# Nanobody substitutions against a TfoX/Sxy family protein

The target was a TfoX/Sxy family protein from Luteimonas.

Target sequence: MRTNDNEFLRFVFEQLSALPDLSAADFFGGTGIKAGTAMFAMIMDGTLYFATDEASRQEYVAFGSRRFSYRTKSRLVETKFFEVPAEVLDDRERLAEFAKCAIAVVQATSHARTRGRRKQEG

Starting nanobody, numbered sequentially along the chain: QVKLEESGGGLVQAGGSLRLSCAASERTSSIDNMAWFRQAPGAEREFVAVISWVVGMTYYADSVKGRFTISRDNAKVTVYLQMNNLKREDTAVYFCAVNTGGWSEDNVNAGWYWGQGTQVTVSS

A model of the two together, with the target as the first chain:
Amino acid sequence: MRTNDNEFLRFVFEQLSALPDLSAADFFGGTGIKAGTAMFAMIMDGTLYFATDEASRQEYVAFGSRRFSYRTKSRLVETKFFEVPAEVLDDRERLAEFAKCAIAVVQATSHARTRGRRKQEG
Amino acid sequence: QVKLEESGGGLVQAGGSLRLSCAASERTSSIDNMAWFRQAPGAEREFVAVISWVVGMTYYADSVKGRFTISRDNAKVTVYLQMNNLKREDTAVYFCAVNTGGWSEDNVNAGWYWGQGTQVTVSS
């Protein structure tokens, strides 16, 4: 781990201090950030990304944020994680709003899978 | 309590293919990664491949690169291992695994919850 990566992670957690139950874990050479059990954010190569859905993504695109993508042997994989705009990152209140939306996105995906399974239990 | 159910193992001739599946049953509320490991008779369990659950990033042991492909279906909470061009040294019990604590290539053995295993036997 580079010292600069640890410093940025610390900064991000300070900026998100209003949110409860945050933790970090290794994520393929970067860092995944979880709220409870849900990974809603990641830091890759010094850049913070938040999960999006089709609705929330529009605001990121309006800021000019780029999508996190990675190359496999055969193709480019585009994720639903988008770069958090610098002006949002520097504003704790706005960052918390963006983060809560990202948490809701990943929780909604989890609830949809759980709801499908629970119908059969039901 | 998480249960992992592997399937798809069996006997295959060298050069052949098999596809392993592993479904996570009930109450899997948090998955960071799913992976395959294997254990040959008299050997320690060894890492084969891992996939990040949310993002789909993968990593492979050098011995299987180019021959094996890990994939997942998030809706079914299922991970797959497509094994092509099988060799006798691939004979092993293959274990599905899930973790909740992250993963990096510097520590492939990060805390895993294990399935019961499925036998793959490659004959000449």

All structures and binding effects described here were computed, and none was measured.

## CDR1 and the target surface around Phe28 and Lys34

The first variant carried N33F in CDR1, and predicted affinity fell steeply against the starting design, which served as the reference. Binder Asn33 had only grazed target Phe28. An aromatic ring might seem a natural partner for that residue, but the variant could not be placed reliably on the target, so the cause of the loss remained unclear.

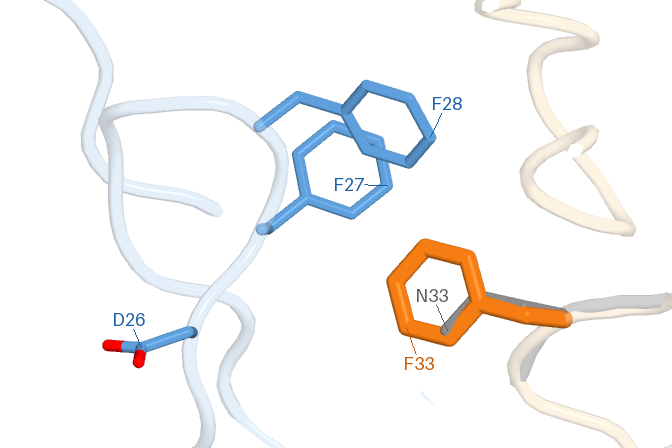
N33F, laid onto the earlier design's pose near target Asp26, Phe27 and Phe28, with the old side chain gray, the new one orange and target residues blue. In every panel, a dashed line is a polar contact in that particular model; the description keeps to bonds found in a majority of the models.

E26D with D32Q, both in CDR1, gave a large predicted loss. Binder Glu26 had made no lasting contact, whereas binder Asp32 had formed a salt bridge with target Lys34. Glutamine can hydrogen-bond but lacks the negative charge that complements lysine. That was a plausible cause, although the variant's binding position was uncertain and the substitutions were not tested separately.

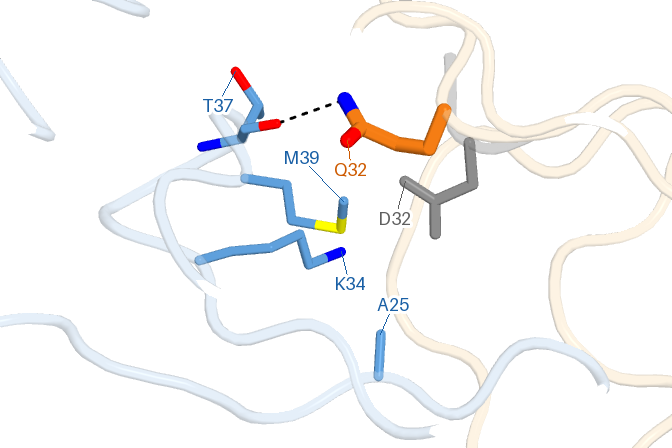
D32Q with target Ala25, Lys34, Thr37 and Met39.

Pairing N33I in CDR1 with G101I in CDR3 was predicted to be very damaging. In the reference, binder Asn33 lay at the edge of target Phe28, and binder Gly101 brushed target Ala25. A branched side chain in place of glycine demands space and restricts the backbone, which may have disturbed CDR3, but no dependable complex emerged to show it.

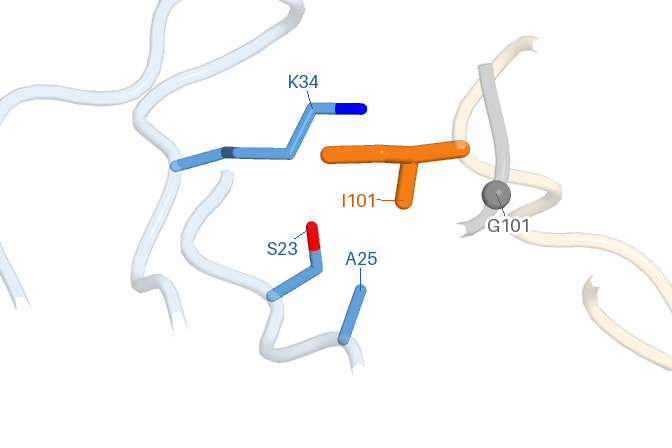
G101I, laid onto the earlier design's pose, with target Ser23, Ala25 and Lys34.

S29D in CDR1 was predicted to be tolerated, leaving affinity about level. Binder Ser29 had skimmed target Thr37, and the aspartate made similarly faint contact with target Thr37, Ser110 and Thr114. This peripheral site seemed to accept a charge without making use of it. The starting design remained the reference.

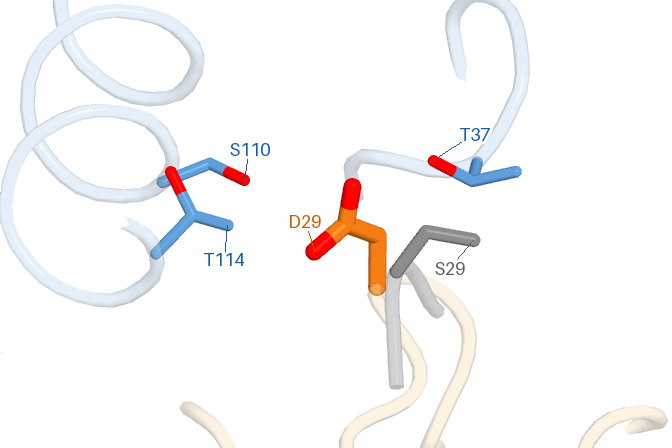
S29D with target Thr37, Ser110 and Thr114.

## CDR2, CDR3 and the target's aromatic patch

The variant combining G56D in CDR2 and S104M in CDR3 came out far behind in the prediction. The backbone of binder Gly56 had hydrogen-bonded to target Tyr70, and binder Ser104 had rested against target Asp26. Aspartate might have strained the CDR2 loop, and methionine offered little to an acidic neighbor. With no trustworthy model of the complex, either could have been responsible.

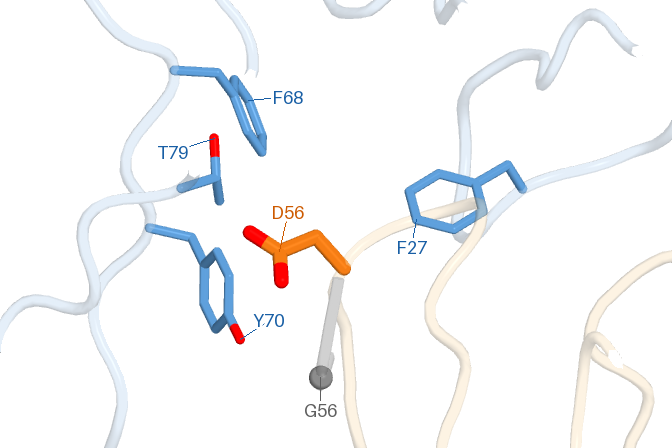
G56D, laid onto the earlier design's pose, with target Phe27, Phe68, Tyr70 and Thr79.

With M57L in CDR2 and W103I in CDR3, predicted affinity dropped sharply. Binder Met57 had lain against target Phe27, Phe28, Phe68 and Tyr70, its backbone hydrogen-bonding to Tyr70. Binder Trp103 had leaned on target Phe28 and formed main-chain hydrogen bonds with target Asp26 and Phe28. Both replacements were hydrophobic, yet the binder found no well-defined position. This suggested that shape mattered too, whether the flexible reach of methionine or the broad face of tryptophan.

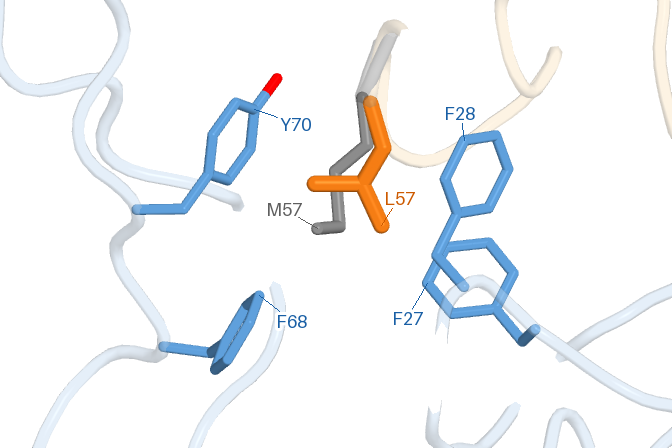
M57L, laid onto the earlier design's pose, with target Phe27, Phe28, Phe68 and Tyr70.

D32L together with W103F also produced a large predicted loss. Leucine could not replace the salt bridge from binder Asp32 to target Lys34, and phenylalanine offered target Phe28 a smaller ring system than binder Trp103 had. The modelled arrangement was unreliable, and the paired changes left open whether phenylalanine alone would have served.

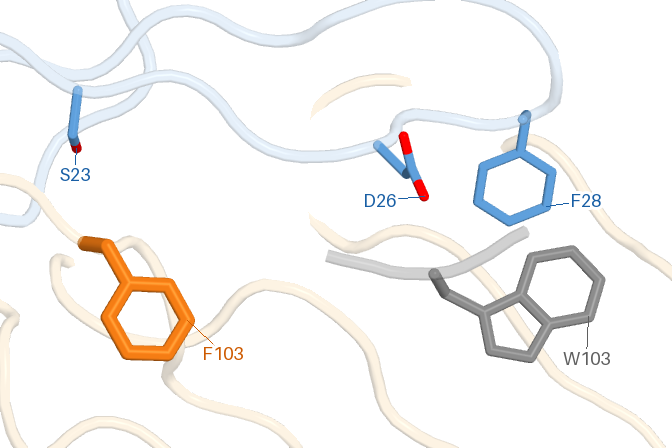
W103F, laid onto the earlier design's pose, with target Ser23, Asp26 and Phe28.

A variant with R27K and D32G in CDR1, plus V54A and G56L in CDR2, was predicted to be severely damaging. Binder Arg27 had no regular partner, but binder Asp32 had paired with target Lys34, Val54 had touched target Phe81, and Gly56 had bonded to target Tyr70. The substitutions removed a charge, trimmed a hydrophobic group and added bulk at a glycine. No convincing complex was available to separate these effects.

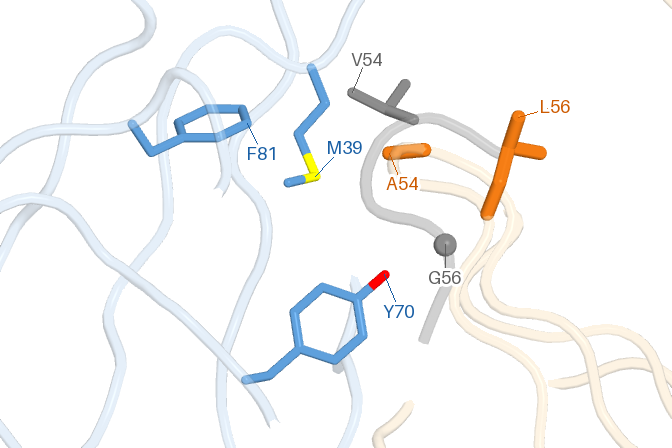
V54A and G56L with target Met39, Tyr70 and Phe81.

V55I in CDR2 with S104N in CDR3 gave a clear predicted gain. Binder Val55 had nestled among target Phe27, Tyr70 and Phe81. Isoleucine, longer by one carbon, kept those contacts and the backbone hydrogen bond to Tyr70 while also reaching target Phe68 and Thr79. Binder Asn104 stayed against target Asp26, as serine had, and added a hydrogen bond to it.

Nearby, binder Val54 gained contact with target Phe27 and Met39, while binder Met57 lost Phe27. Fuller hydrophobic packing and an amide facing a carboxylate were both reasonable explanations, and neither was isolated. This variant became the reference.

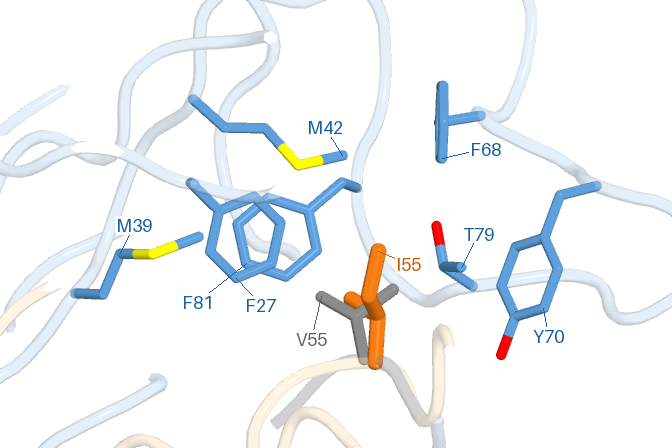
V55I with target Phe27, Met39, Met42, Phe68, Tyr70, Thr79 and Phe81.

## The loops along target residues 25 to 29

Predicted affinity rose when S29D, N33F, W53L and T100E were introduced together. Binder Phe33 settled against target Phe27 and Phe28, where asparagine had made only glancing contact with Phe28. Binder Asp29 remained peripheral, and Leu53 in CDR2 gave up the tryptophan's faint contact with target Arg113. In CDR3, binder Glu100 retained threonine's backbone hydrogen bond to target Lys34, with no salt bridge seen. Binder Asn104 and Glu105 now met target Phe28, and Glu105 hydrogen-bonded to the backbone of target Gly29, while binder Val50 lost Phe28.

The new aromatic packing was an attractive explanation, but N33F alone had been very damaging in the prediction for the starting design. Any benefit from it apparently depended on the surrounding substitutions. All four were carried into the new reference.

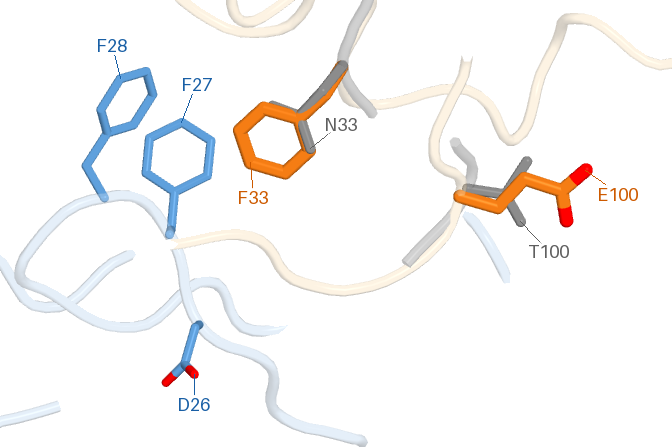
N33F and T100E with target Asp26, Phe27 and Phe28.

G102P in CDR3 brought a steep fall in predicted affinity. Binder Gly102 had only brushed target Ala25 and Asp26, but it directly preceded Trp103, whose backbone paired with the target's. Proline restricts backbone angles and has no amide hydrogen, so it may have disrupted that pairing. The variant's placement was too uncertain to confirm this.

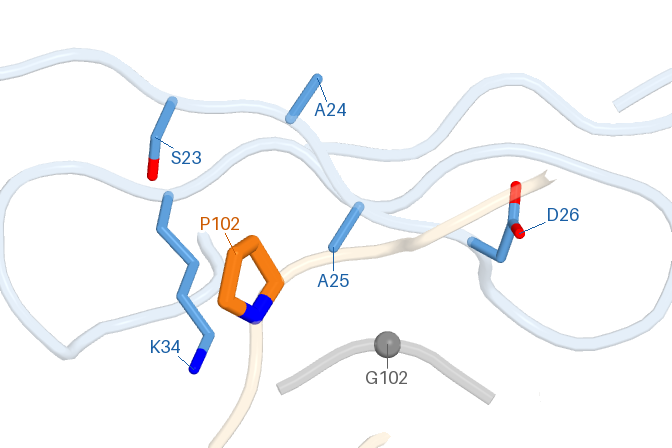
G102P, laid onto the earlier design's pose, with target Ser23, Ala24, Ala25, Asp26 and Lys34.

D106R, further along CDR3, was predicted to be advantageous. Neither the binder's aspartate nor its arginine made a persistent contact with the target, although the nanobody shifted position. The charge reversal might have altered loop shape or longer-range electrostatics, but direct contacts did not explain the gain. This variant took over as the reference.

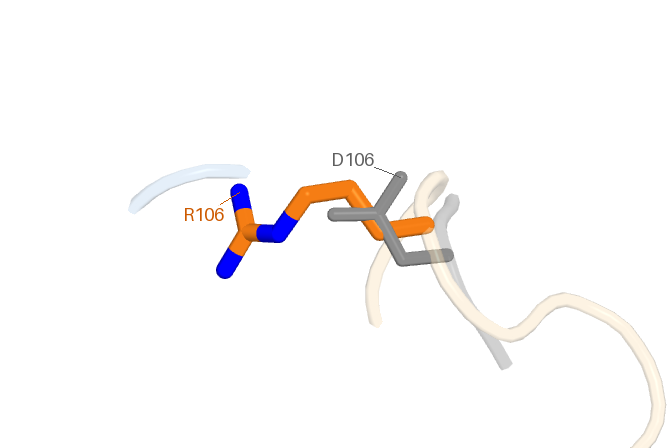
D106R, with no target residue close enough to be drawn.

F33S with N104S came out behind in the prediction. Binder Ser33 still touched target Phe28 but did not reach Phe27. Binder Ser104 remained beside target Asp26, without asparagine's hydrogen bond or its contact with Phe28. Binder Glu105 lost target Phe28 and Gly29, Ile55 exchanged target Phe68 for Met42, and Val50 regained Phe28. The smaller side chains seemed to support this surface less well, though their separate shares were unknown.

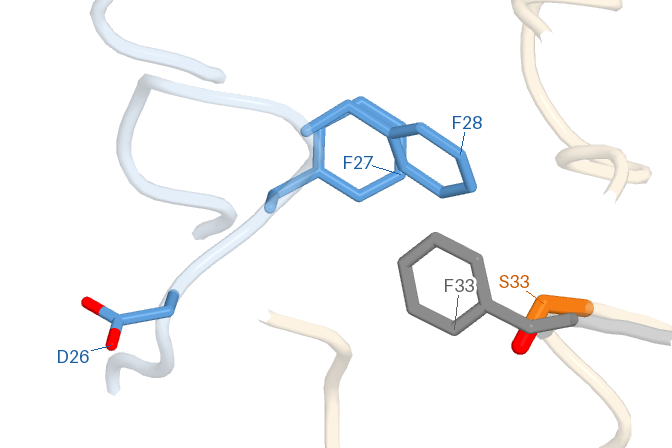
F33S with target Asp26, Phe27 and Phe28.

For F33T in CDR1 with T58F in CDR2, the predicted loss was large. Binder Thr33 kept target Phe28 but lost Phe27. Binder Thr58 had lightly touched Phe28, whereas the new phenylalanine lay against target Thr72, and the nanobody moved. Binder Ile55 lost its packing with target Phe68 and Tyr70, and Asn104 left Phe28. New contacts from binder Val50 and Tyr59 to target Phe28, and from Ile55 to target Met42, apparently did not compensate. Either substitution could have driven the rearrangement.

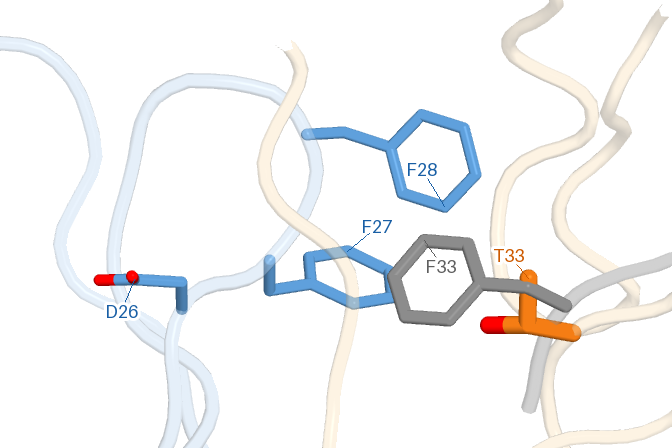
F33T with target Asp26, Phe27 and Phe28.

S52N in CDR2 lowered predicted affinity greatly. Binder Asn52 touched target Phe27 and Phe28 just as serine had, and the only contact lost was between binder Val54 and target Phe27. A larger polar group may have fitted poorly against these rings, but so small a change in contacts did not fully account for the effect.

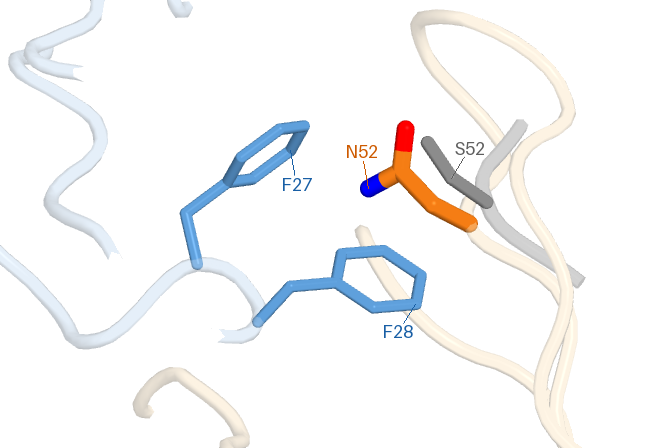
S52N with target Phe27 and Phe28.

## The interface as a whole

The best design was the reference established by D106R, which also carried S29D, N33F, W53L, V55I, T100E and S104N. It came out far ahead of the starting nanobody in the prediction, with a confidently modelled interface.

Final sequence: QVKLEESGGGLVQAGGSLRLSCAASERTDSIDFMAWFRQAPGAEREFVAVISLVIGMTYYADSVKGRFTISRDNAKVTVYLQMNNLKREDTAVYFCAVNEGGWNERNVNAGWYWGQGTQVTVSS

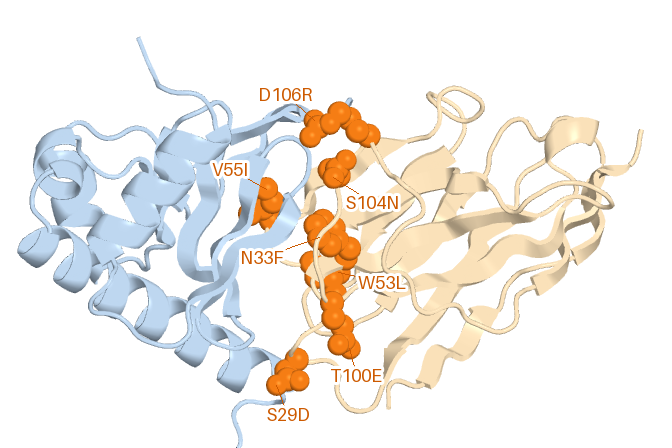
The final complex, with the target pale blue, the binder pale orange and side chains that differ from the start shown as orange spheres.

The predictions favored close hydrophobic packing over target Phe27, Phe28, Phe68, Tyr70 and Phe81. On the binder, this came from Val54, Ile55, a flexible Met57 and a broad Trp103, with a small Ser52 alongside. Phe33 joined them, but only in a design already changed elsewhere.

The favored polar contacts were binder Asp32 with target Lys34, and an amide at binder position 104 with target Asp26. Binder Glu105 bonded to the backbone of target Gly29. The binder's own backbone engaged target Tyr70 through positions 55 to 57, Lys34 through position 100, and Asp26 to Phe28 through Trp103. Arginine was preferred to aspartate at binder position 106, despite lacking a direct partner.

The clearest changes to avoid in the binder, according to the predictions, were asparagine at 52 and proline at 102. Removing the charge at 32, enlarging Gly56 or Gly101, replacing Met57 or Trp103, and shrinking Phe33 once it was established also accompanied predicted losses, though always alongside other substitutions.